# Side-chain changes in a minibinder against a SiaB family protein kinase

The starting design is a 71-residue minibinder that lays a helix and a strand against its target, a SiaB family protein kinase from Bacteroidota (the sequence may be one domain of it). All structures and binding outcomes described here are computed, not measured.

Target: MQKTVDELLQSAFIHDIKGNAILAFNGVISQDAIVGLGDVLRSELHLTYPLSVVNKIFAIYIEMTQNILHYSSEQVDCNGKSFGKGAVFVFEIMGGYELVTVNVISEKQHRYLEKKCNLINSLNKEDIKEFYLKRRRKIAETESKGAGLGFIDIVRRSGNQVIFDFEPVDNDKFLFYLRSKILTE

Starting binder: QISARELIKEVARLSKELRKEPSEEVKEEFKRVTSEFEKRGMIVVVFGSNASNSPESAKELMEKLLKIIKQ

Modelled complex:
């Protein structure tokens, strides 16, 4: 990704978040990186919140970071495995948290993600439940971990629509910005 | 070889130390650990909730960390 952490924090998509960044990362989102960042996140959250709240935020964190690992258009080979590059931010805001991810995507992914995010955001609570159960059944039937991007789980767990945007970059590529707001009440 | 998990935990610890009048030892260790991240194509900054009061505080820490890396 051409942007630094500082440049991302100053971006139009992120600069308006009213809160403090408690975690910022840009680089290869390997399984080890997800675990390490997750350990830091859990440690910080556990100081303030009960386990149920920590687990909700952590589950969304996992979905969002797994999306980078699997589907970033910037894949890096590491010890025979392929991992996506991207940025992860966690902000402490009034009444909760905002999780943000940024990764490079292709033009084909842009068209798919725009349709997918708009569809997921159009669902009411009953549609979200039905869509979630349908996705679970499909995973069970295929015995495949290829469950797609997990946006339905992000919305279901957070109780909020995802916030997303696309920024054109060189050669038919886009930055994909994804944001999930999680109230801890 | 040190894992990404272990390096991230070390950067998290050092980032917290850098918020408190850091010694030259802490600054040098931070440069060493972030150099290892750079070899792996990673840039990480961990602020921690205990030190965060406002976006300006996080920005000031980030500027300080970037200065240490580049010096």
């Amino acid at each position: 990704m051409q942007k630094t952490v500082d440049e991302l924090l100053q971006s139009a998509f992120i600069h308006d978040i009213k809160g403090n960044a408690i975690l910022a990362f840009n680089g290869v989102i390997s399984q080890d990186a997800i675990v390490g960042l997750g350990d830091v996140l859990r440690s910080e959250l556990h100081l303030t919140y009960p386990l149920s709240v920590v687990n909700k935020i952590f589950a969304i964190y996992i979905e969002m970071t797994q999306n980078i690992l699997h589907y970033s258009s910037e894949q890096v080979d590491c010890n025979g495995k392929s991992f996506g590059k991207g940025a992860v931010f966690v902000f402490e805001i009034m009444g909760g948290y905002e999780l943000v991810t940024v990764n490079v995507i292709s033009e084909k992914q842009h068209r798919y993600l725009e349709k997918k995010c708009n569809l997921i955001n159009s669902l009411n609570k009953e549609d979200i439940k039905e869509f979630y159960l349908k996705r679970r059944r499909k995973i069970a039937e295929t015995e495949s971990k290829g469950a797609g991007l997990g946006f339905i789980d992000i919305v279901r767990r957070s109780g909020n629509q995802v916030i997303f945007d696309f920024e054109p970059v060189d050669n038919d590529k886009f930055l994909f910005y994804l944001r999930s707001k999680i109230l801890t009440e | 070889q040190i894992s990404a998990r272990e390096l991230i935990k070390e950067v998290a610890r050092l980032s917290k130390e850098l918020r408190k009048e850091p010694s030259e030892e802490v600054k040098e260790e931070f440069k060493r650990v972030t150099s290892e991240f750079e070899k792996r194509g990673m840039i990480v900054v961990v602020f921690g909730s205990n030190a965060s009061n406002s976006p300006e505080s996080a920005k000031e820490l980030m500027e300080k960390l970037l200065k240490i890396i580049k010096q």

On the binder's first helix, A4, R5, I8 and A12 rest against target helix residues from D32 to V40, while R5 and K16 form salt bridges with target D39 and E44, respectively. The binder's strand and following loop run along a target strand, with backbone hydrogen bonds from I43 to target N26, V45 to target A24, and F47 and G48 to target I22. Binder M42 and V44 cover target F25, and M62, on the third helix, meets target V5 and L9. This design is the initial running best.

## K16->D and N50->D

The predicted effect of K16->D with N50->D on binding is unfavorable. The mutant has no reliable pose, so its contacts are unknown. Binder K16 had paired with target E44, while loop residue N50 had no stable partner. Replacing an attraction with like charges is a plausible cost, though the changes cannot be separated.

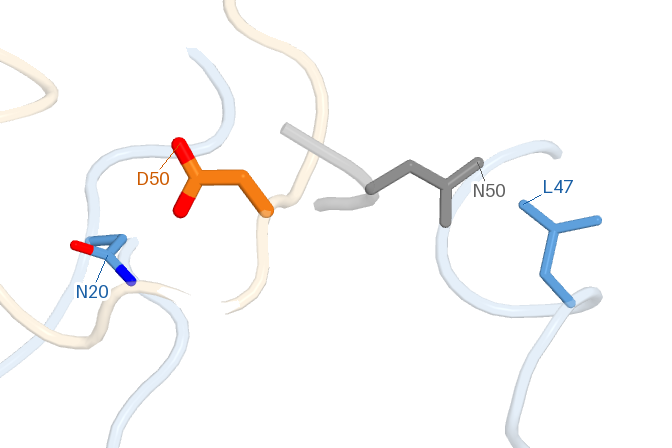
N50->D near target N20 and L47, with the mutant laid onto the earlier pose, the old side chain gray, the new one orange and target residues blue. Here and below, any dashes link polar atoms that lie close in one sampled model; a bond that most other predictions lack is treated as absent in the text.

## N53->D and P55->A

With N53->D and P55->A, predicted binding deteriorates versus the running best. Again the binder cannot be placed with confidence. In its loop, N53 had no lasting target contact and P55 only grazed target N20, so the contacts do not explain the decline.

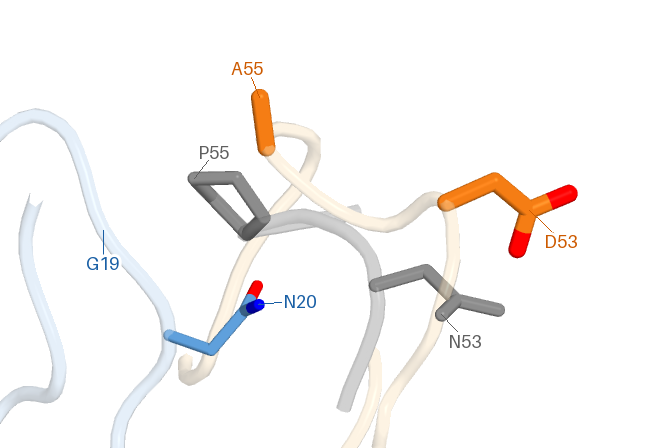
P55->A and N53->D near target G19 and N20, with the mutant laid onto the earlier pose.

## G48->F and K59->L

Against the target, the G48->F, K59->L mutant is predicted to perform worse than the running best. No dependable pose emerges. Binder G48 had bonded to the backbone of target I22, whereas K59, on the third helix, only brushed target Q10. A ring in place of glycine may crowd the backbone pairing.

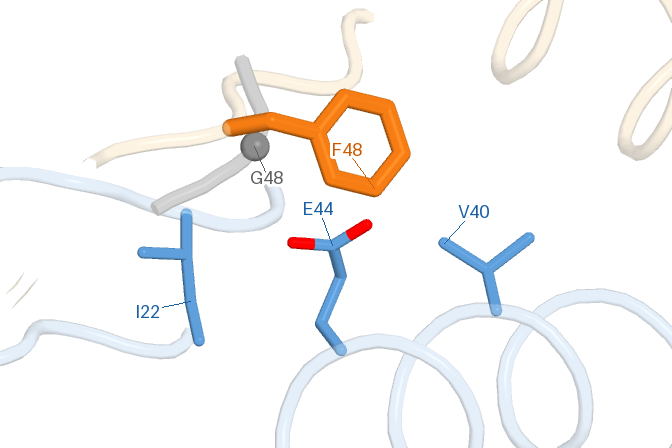
G48->F with target I22, V40 and E44.

## S52->E and P55->G

Compared with the running best, S52->E with P55->G is about equivalent in predicted binding. Binder position 52 has no steady partner before or after, and G55 gives up only proline's faint touch on target N20. These loop positions appear to contribute little at this stage, and neither change is kept.

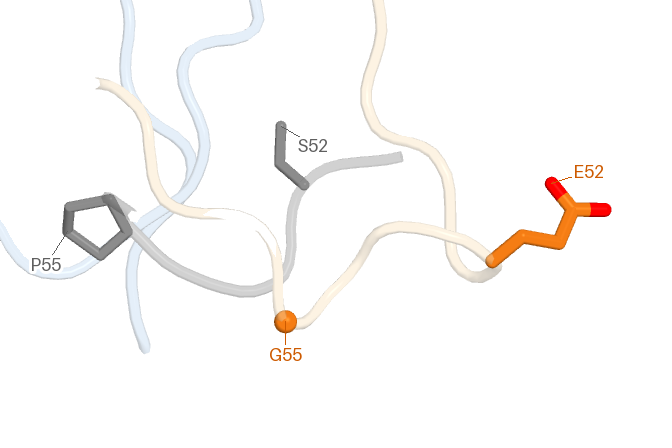
S52->E and P55->G, with the old binder laid onto the new pose and no target residue close enough to draw.

## I43->E and P55->K

For I43->E with P55->K, predicted binding to the target is much higher. On the binder's strand, E43 retains the backbone bond to target N26, and now also lies against target V5 and hydrogen-bonds to its backbone. V5 begins a helix, where exposed amide groups suit a carboxylate. Binder R5 adds contact with target D32, and F47 with target L23.

K55 has no steady partner, so E43 is the likelier contributor, though it is not tested alone. Both changes are carried into the new running best.

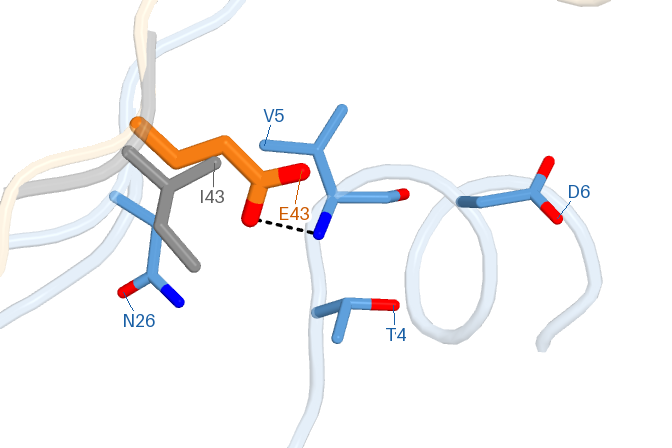
I43->E with target T4, V5, D6 and N26.

## E43->K and S52->A

The binder receives E43->K and S52->A, and the predicted outcome is a steep decline. K43 keeps the backbone bond to target N26 but loses its hold on target V5, consistent with lysine's inability to accept a hydrogen bond from an amide. A52 loses serine's light contact with target E44 and L47. Binder V46 also leaves target V40, and N50 loses a backbone bond to target E92.

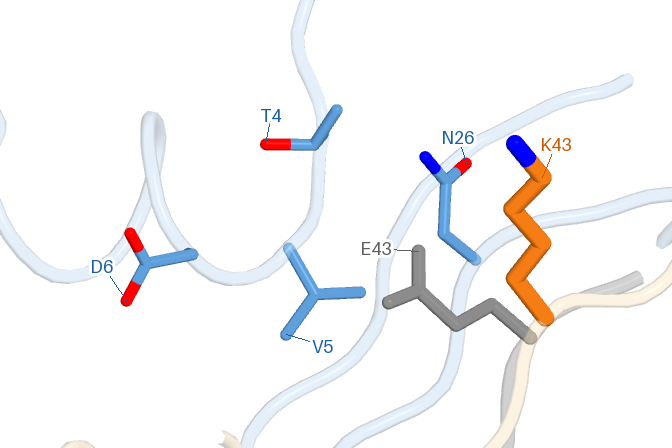
E43->K with target T4, V5, D6 and N26.

## F47->I and N50->Y

The computed effect of F47->I with N50->Y on binding is unfavorable. Binder F47 had covered target A21, I22 and L23; I47 touches target L23 and V40 instead and lacks the backbone bond to I22. Y50 trades asparagine's contacts with target E92 for a glancing touch on target N20 and I22. Either change could be loosening this loop from the target strand.

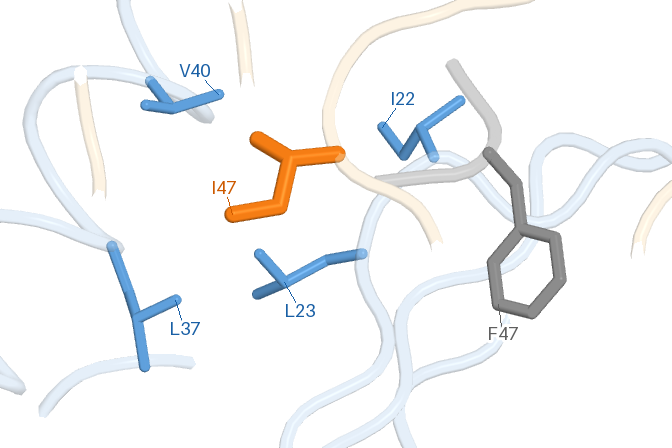
F47->I with target I22, L23, L37 and V40, the old binder laid onto the new pose.

## E43->D and M62->F

With E43->D and M62->F, predicted binding deteriorates versus the running best. Binder D43 preserves the hydrogen bonds to target V5 and N26, but the shorter side chain rests on N26 instead of V5. F62 keeps methionine's contact with target V5 and adds target L9, while binder A4 loses target D32 and N50 loses its bond to target E92. Glutamate's length may matter, or the rigid ring may disturb the fit.

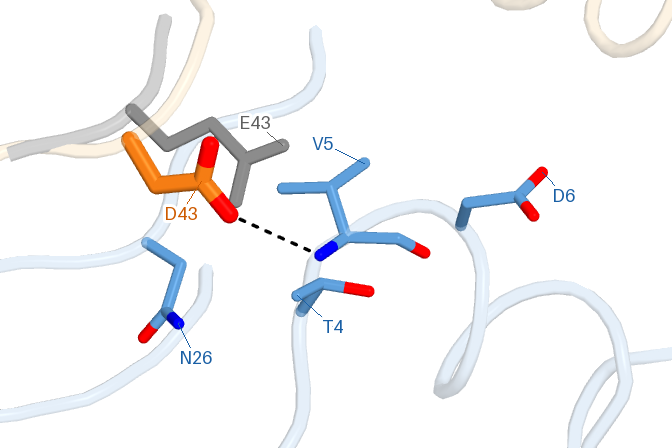
E43->D with target T4, V5, D6 and N26.

## G48->I and M62->L

Against the target, the G48->I, M62->L mutant is expected to perform worse than the running best. Binder I48 still bonds to the backbone of target I22, but neighboring F47 loses its own bond to I22 and its contact with target A21. L62 touches target L9 where methionine touched V5. As with phenylalanine earlier, bulk at position 48 may hinder the loop's approach, although both mutants carry a second change.

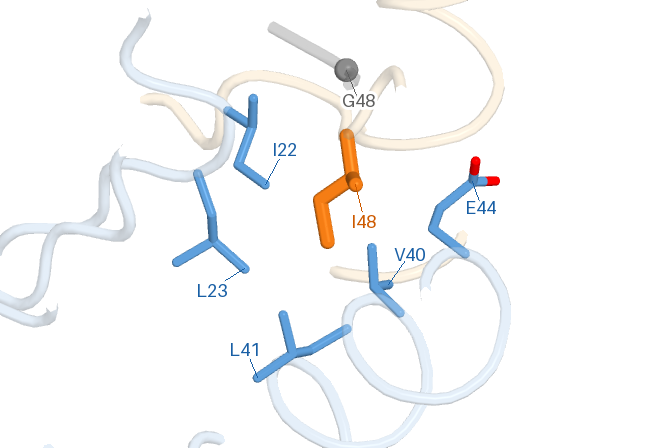
G48->I with target I22, L23, V40, L41 and E44.

## V45->Y and N50->S

Compared with the running best, V45->Y with N50->S is far better in predicted binding. Binder Y45 keeps the backbone bond to target A24, and its larger side chain reaches target V5. S50 keeps the backbone bond to target E92 and adds a side-chain hydrogen bond, a natural pairing of hydroxyl and carboxylate.

Binder G41 and A58 gain backbone bonds to target V28 and N20, respectively, and S49 settles against target I22, although A12 leaves target V40. The strand pairing thus lengthens. The credit cannot be divided, and both changes join the running best.

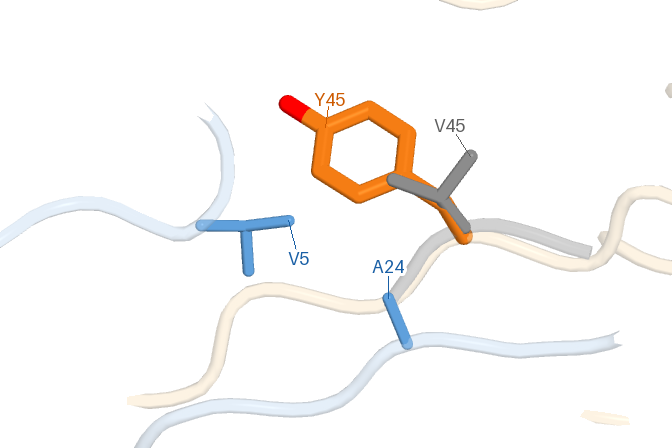
V45->Y with target V5 and A24.

## F47->N and S49->D

For F47->N with S49->D, predicted binding is much lower. The pose shifts. Binder N47 retains its contacts with target I22 and bonds to target N20, but no longer covers target A21 and L23. D49 loses serine's contacts with target I22 and E44 and only skims N20. Backbone bonds from binder G41 and G48 also disappear. Lost nonpolar cover and repulsion from target E44 are both plausible causes.

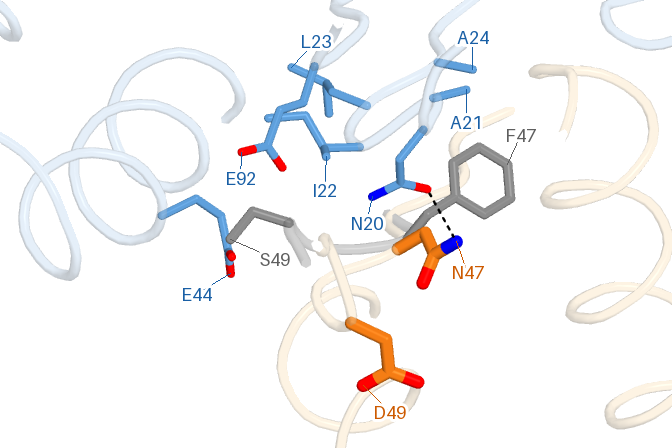
F47->N and S49->D with target N20, A21, I22, L23, A24, E44 and E92.

## E43->Y and V46->Q

The changes E43->Y and V46->Q bring a large predicted decline. Binder Y43 keeps only the backbone bond to target N26, losing target T4 and V5; like lysine, it seems unable to replace the carboxylate. Next along this strand's far end, polar Q46 abandons valine's nonpolar contact with target V40 and merely grazes target I22 and L23.

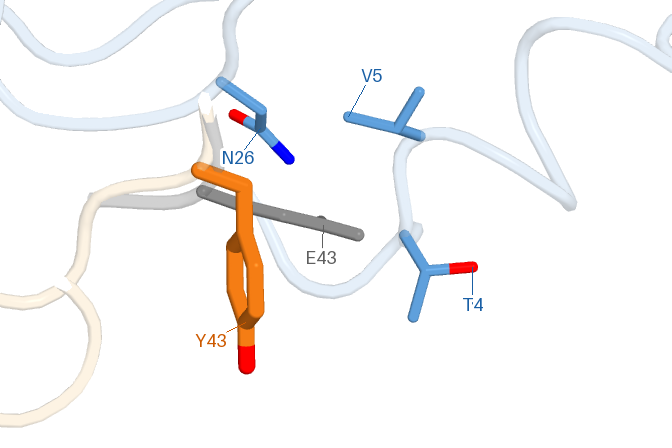
E43->Y with target T4, V5 and N26.

## M42->I and S49->L

The predicted effect of M42->I with S49->L on binding is unfavorable. Binder I42 still covers target F25 and adds target G27 and V28, but adjacent G41 loses its backbone bond to V28. L49 gains target Y97 while giving up serine's side-chain bond to target E44. Binder A58 also loses its bond to target N20. The added packing apparently does not offset the lost hydrogen bonds.

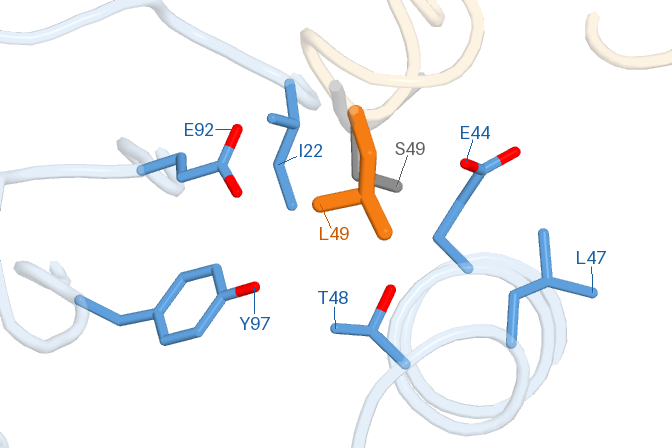
S49->L with target I22, E44, L47, T48, E92 and Y97.

## Y45->F and F47->I

With Y45->F and F47->I, computed binding deteriorates versus the running best. Binder F45 retains tyrosine's contacts and adds packing on target A24. I47 holds target A21 and I22 but misses L23, and the bond from binder G41 to target V28 is lost. Both mutants containing I47 decline, suggesting that it covers this strand less well than phenylalanine, though removing the hydroxyl at position 45 may also matter.

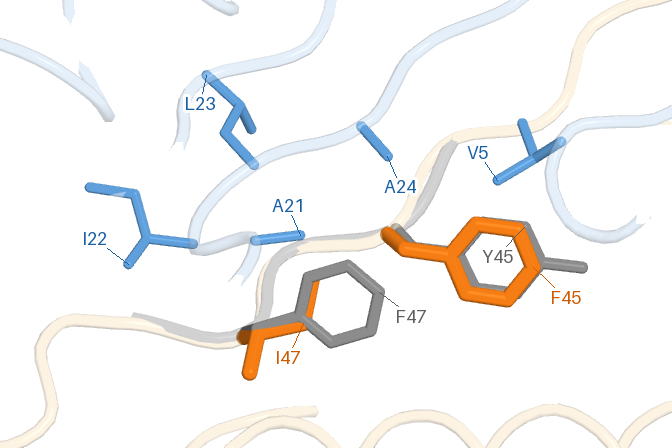
F47->I and Y45->F with target V5, A21, I22, L23 and A24.

## A51->L and A58->K

Against the target, the A51->L, A58->K mutant is predicted to perform worse than the running best. In the binder's loop, L51 loses alanine's contact with target L47. On the third helix, K58 reaches target F91 but forfeits the backbone bond to target N20 and the contact with target A21. Binder G41 and S49 lose hydrogen bonds too. A long side chain at position 58 may hold the helix away.

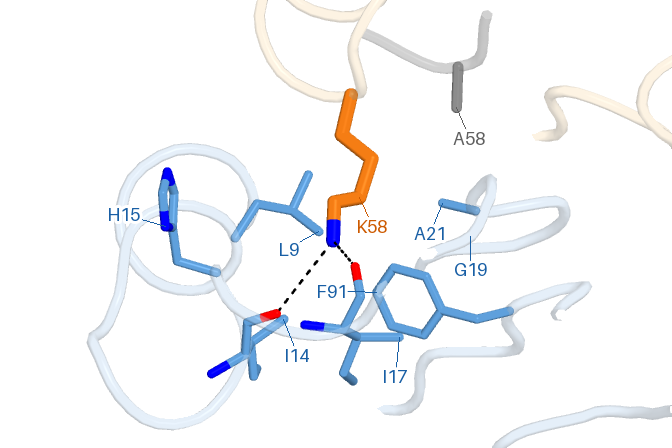
A58->K with target L9, I14, H15, I17, G19, A21 and F91, the old binder laid onto the new pose.

## V46->T and A51->K

V46->T with A51->K is roughly equivalent to the running best in predicted binding. Binder T46, shaped much like valine, stays against target V40. K51 leaves target L47 and only brushes target Y49 and E92. Binder S49 and S52 lose side-chain bonds to target E44, but S49 gains one to target E92, which may compensate. Neither change is kept.

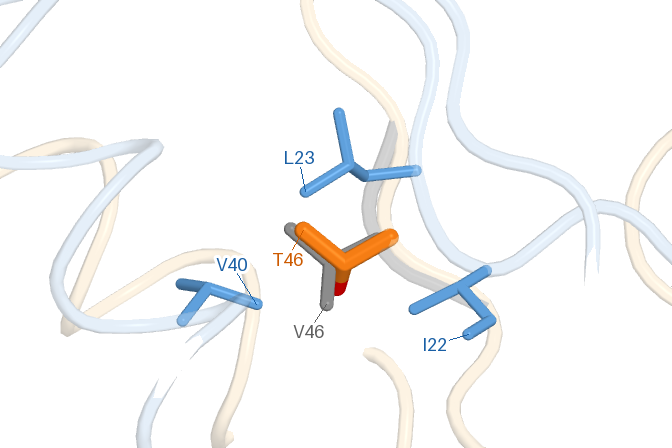
V46->T with target I22, L23 and V40.

## The final design

The best design overall carries I43->E, V45->Y, N50->S and P55->K. It is predicted to bind far better than the starting design, with a confidently modelled interface.

Final binder: QISARELIKEVARLSKELRKEPSEEVKEEFKRVTSEFEKRGMEVYVFGSSASNSKESAKELMEKLLKIIKQ

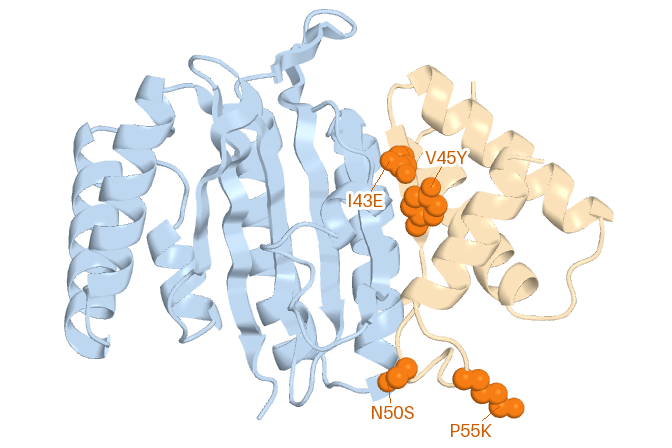
The whole final complex, with the target pale blue, the binder pale orange and side chains that differ from the start as orange spheres.

## What the target wants from a binder

The predictions favor a binder whose backbone pairs along the target strand from I22 to V28, with a helix presenting A4, R5 and I8 to the target's D32 to D39 stretch. Because changes come in pairs, individual preferences are inferences.

Along the binder's strand, they favor nonpolar residues at 42 and 44 over target F25, glutamate at 43 and tyrosine at 45 toward target V5, and valine or threonine at 46 against target V40. In the loop, they favor phenylalanine at 47, glycine at 48, and serines at 49 and 50 near target E44 and E92. On the third helix, they favor alanine at 58 and methionine at 62.

The predictions weigh against replacing E43, even with aspartate, removing the ring at 47, adding bulk at 48 or 58, and placing acids at binder 16 or 49 near target E44. Extra packing that costs backbone hydrogen bonds is also disfavored.